Biochemist: The target is a type II toxin-antitoxin system VapC family toxin from a Verrucomicrobiae bacterium.

Target sequence: MEGTFRRRIDEGNPVGDMTLIDTNILIDIWTQDPNWYQWSSGEFGNCLAAGEVAINPVIAAELSLGFSSETDFQSALALANLIRLDLPFGASFRAGEAYKIYRKRGGRKTSTLPDFFIGAHAELSGIPILTRNPSGFQTYFPRVALISPKLVPAPETTRP

Starting nanobody, numbered sequentially: QVQLQESGGGLVQAGGSLRLSCTYSGQTYYQVQEGWFRQAPGKERETVATIYDENDPTQYADAVKGRFTISRDNAKDTVYLEMNSLKPEDTAVYYCASLVLLSSNLFKINWGQGTQVTVSS

A model of the two together, with the target as the first chain:
Amino acid sequence: MEGTFRRRIDEGNPVGDMTLIDTNILIDIWTQDPNWYQWSSGEFGNCLAAGEVAINPVIAAELSLGFSSETDFQSALALANLIRLDLPFGASFRAGEAYKIYRKRGGRKTSTLPDFFIGAHAELSGIPILTRNPSGFQTYFPRVALISPKLVPAPETTRP
Amino acid sequence: QVQLQESGGGLVQAGGSLRLSCTYSGQTYYQVQEGWFRQAPGKERETVATIYDENDPTQYADAVKGRFTISRDNAKDTVYLEMNSLKPEDTAVYYCASLVLLSSNLFKINWGQGTQVTVSS
Repeated sequence: MEGTFRRRIDEGNPVGDMTLIDTNILIDIWTQDPNWYQWSSGEFGNCLAAGEVAINPVIAAELSLGFSSETDFQSALALANLIRLDLPFGASFRAGEAYKIYRKRGGRKTSTLPDFFIGAHAELSGIPILTRNPSGFQTYFPRVALISPKLVPAPETTRP
Repeated sequence: QVQLQESGGGLVQAGGSLRLSCTYSGQTYYQVQEGWFRQAPGKERETVATIYDENDPTQYADAVKGRFTISRDNAKDTVYLEMNSLKPEDTAVYYCASLVLLSSNLFKINWGQGTQVTVSS
């Protein structure tokens, strides 16, 4: 659990490049998605080579849907060498603000969306997000750096 | 069901080398992620090395970096762990593991039975 390498930023000694990944990145890789596998696996590998790749409890909960036991789930996370970050409490208000904006724009979900917690976490912590679906993060968290496709993803016919 | 078979363990003197093999058999539709774990007596199982597809870098526990190398031969359905400069603290049961896609977004980890590695001084 605490076996991950990590360096504090000091003058001239930067913390390693850490990236928070969107759930779909790992799902693309693990399911060998016919449209997104190459992009997601390539960018995931680039992030691992550059530093650390992290998830938080929201992302972990979404990933867990594919497993029937907690033991298998924890083993899969270990195989993927992911850093497990707590969701900072300080992200809560910003996630709620994003939800208010979403509702004002006509959003129809009646509860805070997982992506708002992910975006708020990244914003508070100053770390980029790896995602193939940048538009929501661009809209609600414009100051968060994104590692994403340059253009909006292709039409629905390219999804598995 | 997927079956994993480790081989190559044994007794070796400190400074020596071993190569572990993990061969997969049975149904292995979507085997994208493999790794080696180890468990020493009285300790929890720990990750040693992991390997992904061709685009992802291999990863190693700090304790084995520079000494161990993980590789995969897809033609033989086999994952290897080359262990060099072995130390007594490397003594453990070594397990291979594979993440498998069972069906639409359902995953399972399959484990081998383990192979004993003993490093004497």

Structural biologist: All structures and outcomes here are computed predictions rather than measurements.

Biochemist: The first mutant puts histidine in place of the binder's Asn55, phenylalanine in place of Leu101 and tyrosine in place of Asn105. Leu101 contacts the target's Thr31; both asparagines only graze the target.

Structural biologist: Predicted binding is about the same, so the starting design remains the running best. Phe101 still meets Thr31, Tyr105 rests against the target's Ile27 and Thr31, and His55 finds no steady partner. Extra aromatic surface here apparently adds little.

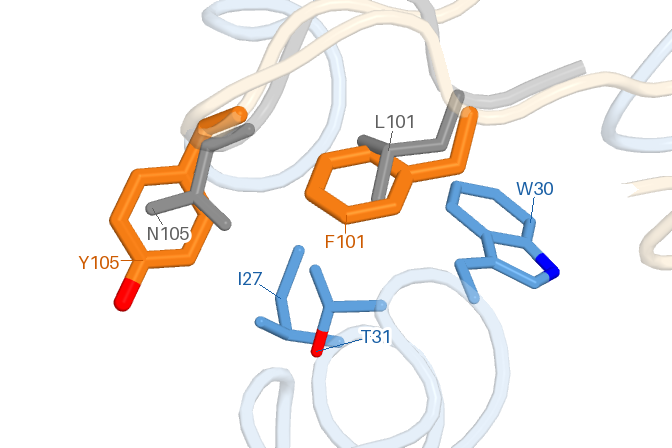
Tyrosine in place of Asn105 and phenylalanine in place of Leu101, with old side chains gray, new ones orange and the target's Ile27, Trp30 and Thr31 blue. The close-ups each come from a single predicted structure, whose polar contacts are dashed; the text goes by what most predictions agree on, which may be fewer bonds.

Biochemist: What about tyrosine in place of Val32, methionine in place of Thr50 and tryptophan in place of Phe107? They respectively contact the target's Trp30; Leu79 and Asn81; and Trp30, Thr31, Gly66 and Phe67.

Structural biologist: The mutant comes out far behind in the prediction, with no reliable docking. All three side chains grow at existing contacts, so crowding is plausible.

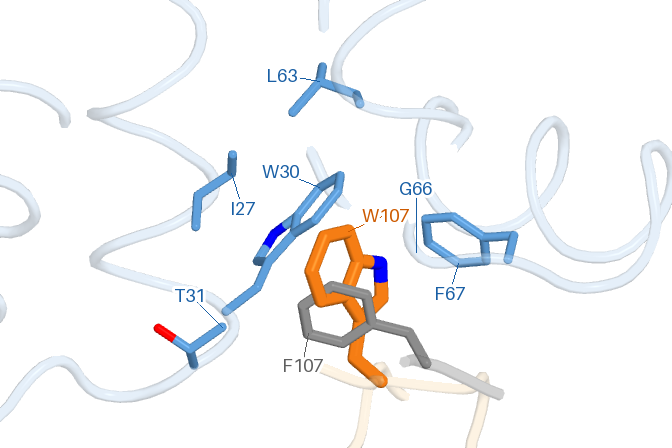
Tryptophan in place of Phe107, with the target's Trp30, Gly66 and Phe67.

Biochemist: And tryptophan in place of Phe107 with tyrosine in place of Asp56 and arginine in place of Ile109? Asp56 has no steady contact; Ile109 lies against the target's Asp72, Ser75 and Ala76.

Structural biologist: Predicted binding is far weaker, again without a trustworthy pose. The shared tryptophan is suspect, but arginine could also suffer from burying its charge against that helix.

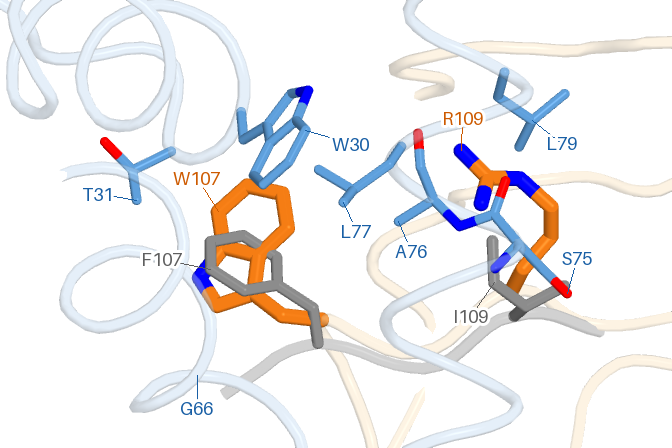
Tryptophan in place of Phe107 and arginine in place of Ile109, overlaid on the earlier pose near the target's Trp30 and Ala76.

Biochemist: Take isoleucine in place of Gln31, threonine in place of Val32 and glycine in place of Ser104. Only Val32 has a steady contact, the target's Trp30.

Structural biologist: This comes out ahead in the prediction and becomes the running best. Thr32 keeps Trp30, while Ile31 and Gly104 merely brush the target. In CDR3, Leu106 gains contact with the target's Gly66, and Ile109 a backbone hydrogen bond to Asp72. Glycine may let that loop settle, though no mutation is isolated.

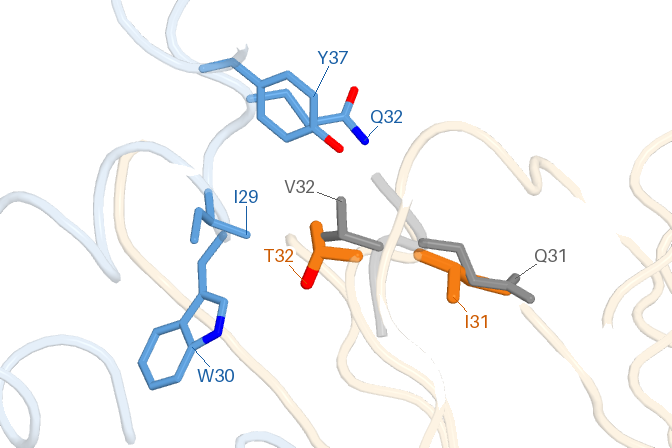
Threonine in place of Val32 and isoleucine in place of Gln31, with the target's Trp30 and Gln32.

Biochemist: How about histidine in place of Pro57, phenylalanine in place of Gln59 and glutamine in place of Phe107? Pro57 touches the target's Gly45, Leu48 and Ala49, Gln59 its Phe5 and Asn81, and Phe107 the patch around Trp30.

Structural biologist: The combination is predicted to impair binding. His57 loses Leu48 and Ala49, Phe59 loses Phe5, and both recent CDR3 gains disappear. Gln107 keeps a backbone hydrogen bond to Gly66 and adds one to Trp30's backbone, but probably cannot replace a ring between aromatic neighbors.

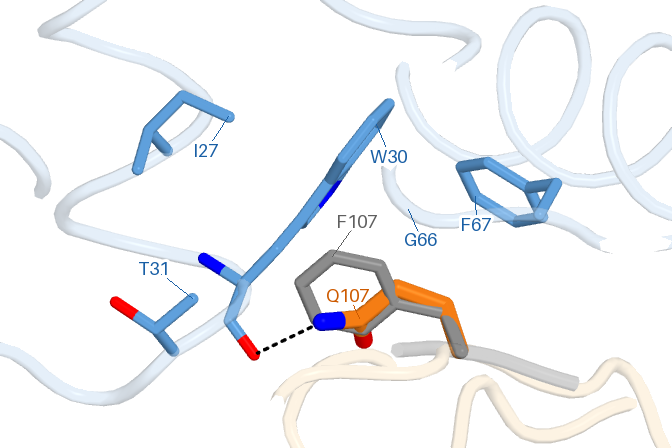
Glutamine in place of Phe107, with the target's Trp30, Gly66 and Phe67.

Biochemist: Consider isoleucine in place of Gln59, arginine in place of Leu106 and methionine in place of Ile109. The old residues contact the target's Phe5 and Asn81, Gly66, and the Asp72 helix, respectively.

Structural biologist: Predicted binding is stronger, and all three carry forward. Met109 keeps its predecessor's contacts and reaches the target's Leu79, Ile59 trades Phe5 for Leu48, and Arg106 only skims Gly66. Better nonpolar packing is a plausible reason.

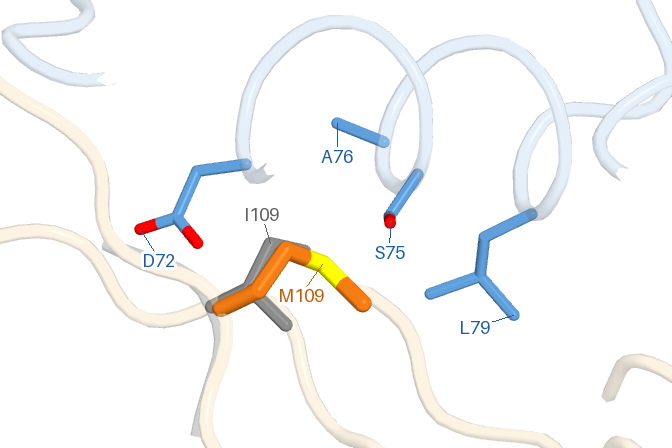
Methionine in place of Ile109, with the target's Asp72, Ser75, Ala76 and Leu79.

Biochemist: What of leucine in place of Tyr52, glutamine in place of Ile59 and asparagine in place of Leu101? Tyr52 meets the target's Phe44 and Leu48 and hydrogen-bonds to Ala80's backbone; Ile59 touches Leu48 and Asn81, and Leu101 touches Thr31.

Structural biologist: The prediction hardly moves, so the running best stays. Leu52 retains only Phe44, Gln59 only Asn81, and Asn101 makes glancing contacts. The lost interactions seem dispensable.

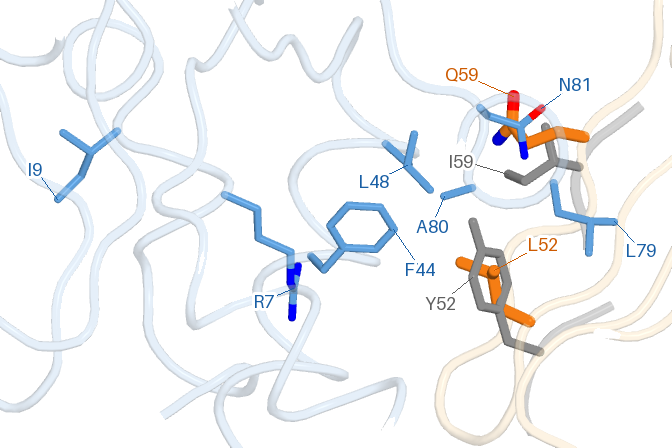
Leucine in place of Tyr52 and glutamine in place of Ile59, with the target's Phe44, Leu48 and Asn81.

Biochemist: And tryptophan in place of Tyr30, phenylalanine in place of Thr50 and arginine in place of Met109? Tyr30 grazes the target's Gln32, Thr50 hydrogen-bonds to Asn81 and Leu79's backbone, and Met109 lines the Asp72 helix.

Structural biologist: Predicted binding is much weaker, and no dependable complex emerges. Bulk at 50 and charge at 109 both recur from earlier setbacks, so either could be responsible.

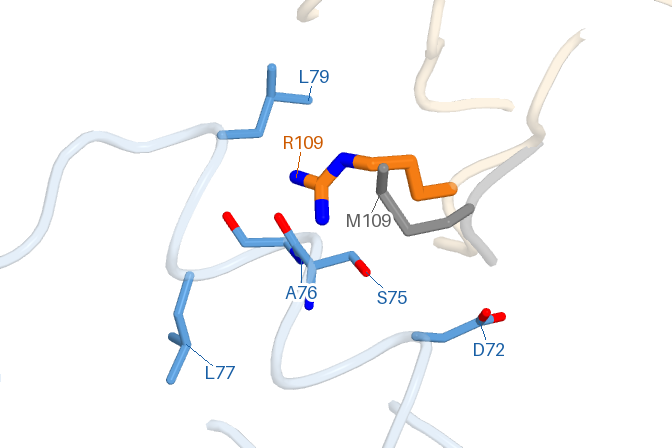
Arginine in place of Met109, overlaid on the earlier pose beside the target's Ala76 and Leu79.

Biochemist: Suppose we have valine in place of Gly35, asparagine in place of Thr50 and serine in place of Tyr52. Gly35 brushes the target's Leu79, Thr50 holds Leu79 and Asn81, and Tyr52 holds Phe44, Leu48 and Ala80.

Structural biologist: That falls far behind in the prediction, and the pose shifts. Val35 contacts Leu79, but Asn50 and Ser52 lose their predecessors' hydrogen bonds and most packing. Since leucine is tolerated at 52, serine may simply be too short.

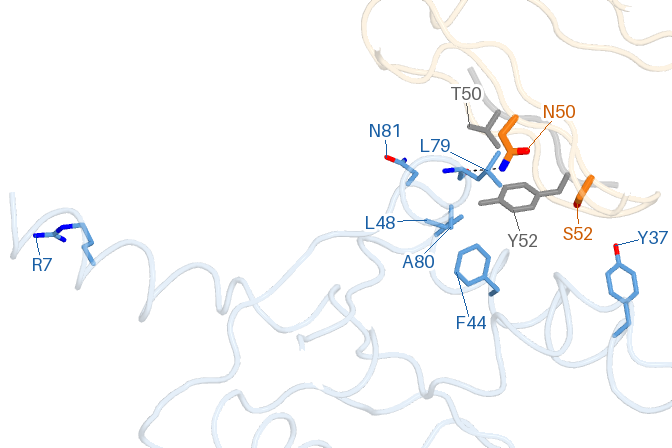
Serine in place of Tyr52 and asparagine in place of Thr50, with the target's Phe44, Leu79 and Asn81.

Biochemist: What about serine in place of Thr32, arginine in place of Tyr52 and lysine in place of Glu54? Thr32 touches the target's Trp30, Tyr52 sits by Phe44, and Glu54 has no steady partner.

Structural biologist: These are predicted to improve binding, giving a new running best. In a shifted pose, Arg52 contacts the target's Ile29 and hydrogen-bonds to Ser41's side chain and backbone. Ser32 keeps Trp30, and Lys54 stays free. Arginine's reach may help, but the credit belongs to the set.

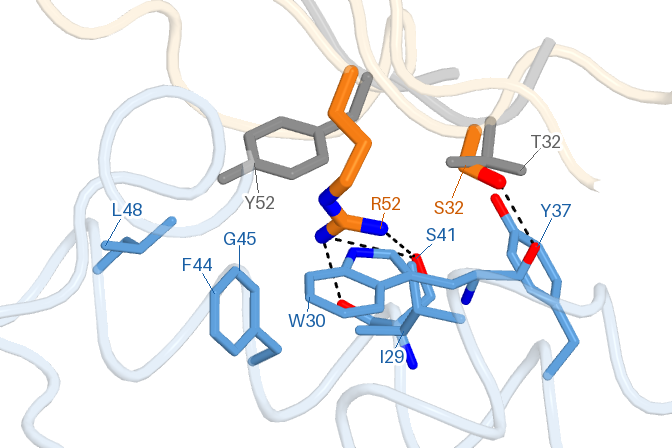
Arginine in place of Tyr52 and serine in place of Thr32, with the target's Ile29, Trp30 and Ser41.

Biochemist: Then tyrosine in place of Arg52, serine in place of Leu101 and arginine in place of Asn105? Arg52 holds the target's Ile29 and Ser41, Leu101 touches Thr31, and Asn105 grazes the surface nearby.

Structural biologist: Predicted binding is essentially unchanged, and nothing carries forward. Tyr52 regains the target's Phe44, Leu48 and Ala80, Ser101 makes only light contact, and Arg105 meets Ile27. Position 52 seems to offer alternative ways of fitting.

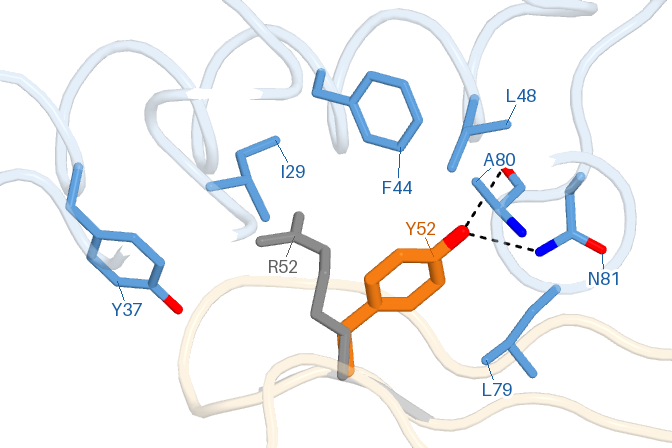
Tyrosine in place of Arg52, with the target's Phe44, Leu48 and Ala80.

Biochemist: How about tryptophan in place of Ile59, threonine in place of Leu99 and leucine in place of Phe107? Ile59 touches the target's Asn81; Leu99 and Phe107 share Trp30 and Phe67.

Structural biologist: It comes out behind in the prediction. Trp59 still meets only Asn81, Thr99 loses Phe67, and Leu107 loses the target's Ile27 and Thr31. Arg52's hydrogen bonds also vanish. Smaller side chains probably underfill the aromatic patch.

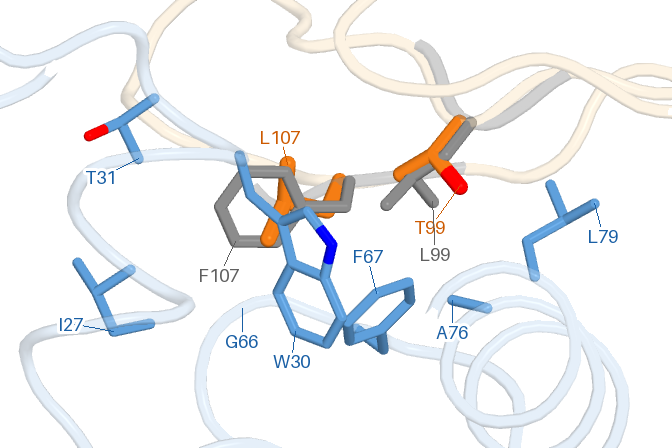
Leucine in place of Phe107 and threonine in place of Leu99, with the target's Trp30 and Phe67.

Biochemist: Take serine in place of Gln33, tyrosine in place of Arg52 and threonine in place of Ser98. Gln33 hydrogen-bonds to the target's Leu79 backbone, Arg52 to Ser41, and Ser98 brushes Leu79.

Structural biologist: Predicted binding stays level, so the running best stands. Ser33 loses the bond, Tyr52 contacts the target's Ile29 and Phe44, and Thr98 has no steady contact. New hydrogen bonds from the binder's Thr47, Thr50 and Asp53 may compensate.

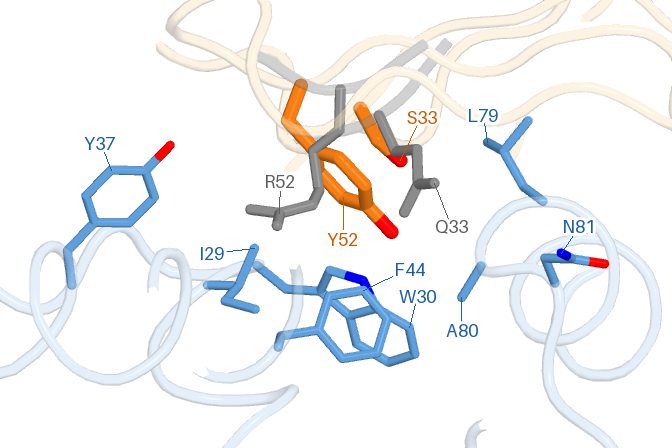
Tyrosine in place of Arg52 and serine in place of Gln33, with the target's Ile29, Phe44 and Leu79.

Biochemist: And lysine in place of Ser32, histidine in place of Glu34 and tyrosine in place of Met109? Ser32 touches the target's Trp30, Glu34 grazes Leu79, and Met109 runs from Asp72 to Leu79.

Structural biologist: The trio is predicted to impair binding severely, leaving no credible pose. Positions 32 and 109 may both lack room for these side chains.

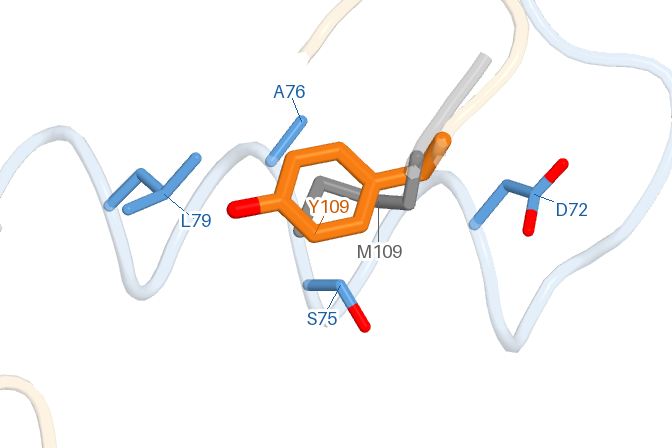
Tyrosine in place of Met109, with the target's Asp72, Ser75, Ala76 and Leu79.

Biochemist: What of serine in place of Tyr30, tyrosine in place of Arg52 and leucine in place of Pro57? They respectively touch the target's Gln32; Ile29 and Ser41; and Gly45, Leu48 and Ala49.

Structural biologist: It ties in the prediction and is not kept. Ser30 hydrogen-bonds to Gln32, Tyr52 meets Ile29 and Phe44, and Leu57 retains only Gly45. Gains and losses seem to cancel.

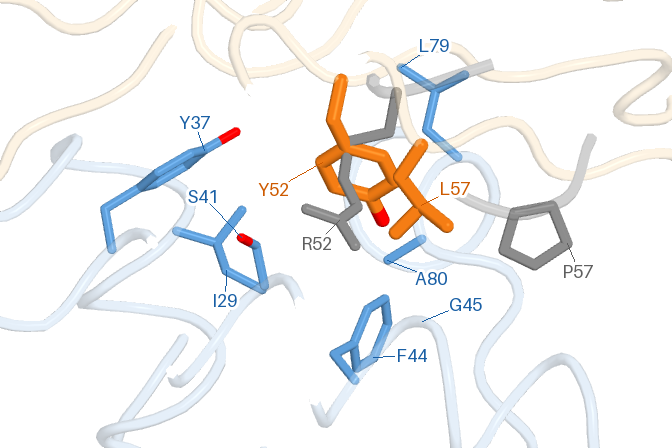
Tyrosine in place of Arg52 and leucine in place of Pro57, with the target's Ile29, Phe44 and Gly45.

Biochemist: Which design is best overall?

Structural biologist: The one carrying Ile31, Ser32, Arg52, Lys54, Ile59, Gly104, Arg106 and Met109. Its predicted binding is far stronger than the start's, with a confidently modelled interface.

Its sequence: QVQLQESGGGLVQAGGSLRLSCTYSGQTYYISQEGWFRQAPGKERETVATIRDKNDPTIYADAVKGRFTISRDNAKDTVYLEMNSLKPEDTAVYYCASLVLLSGNRFKMNWGQGTQVTVSS

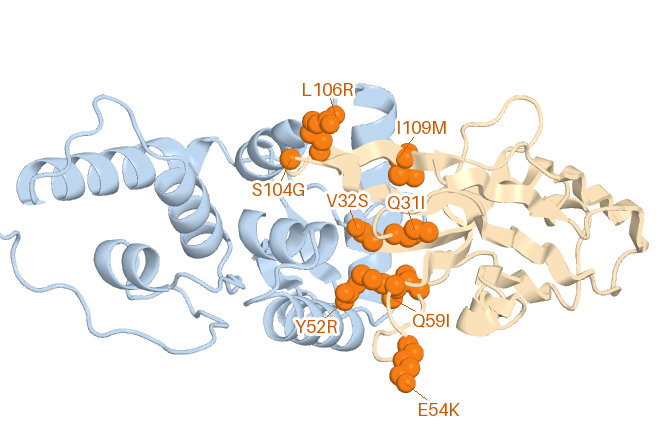
The whole final complex, with the target pale blue, the binder pale orange and side chains that differ from the start as orange spheres.

Biochemist: So what does this target want?

Structural biologist: The predictions favor a nonpolar CDR3 core: Phe107 and Leu99 against the target's Trp30 and Phe67, and Met109 along the helix from Asp72 to Leu79. They also favor a small residue at binder position 32, Thr50 beside the target's Leu79 and Asn81, and a sizeable side chain at 52, whether arginine, tyrosine or leucine. Binder positions 101 and 105 look permissive.

Because mutations come in groups, the cautions are inferences. The predictions disfavor bulk at 32, replacing Thr50 or Phe107, shrinking 52 to serine or 99 to threonine, and arginine or tyrosine at 109.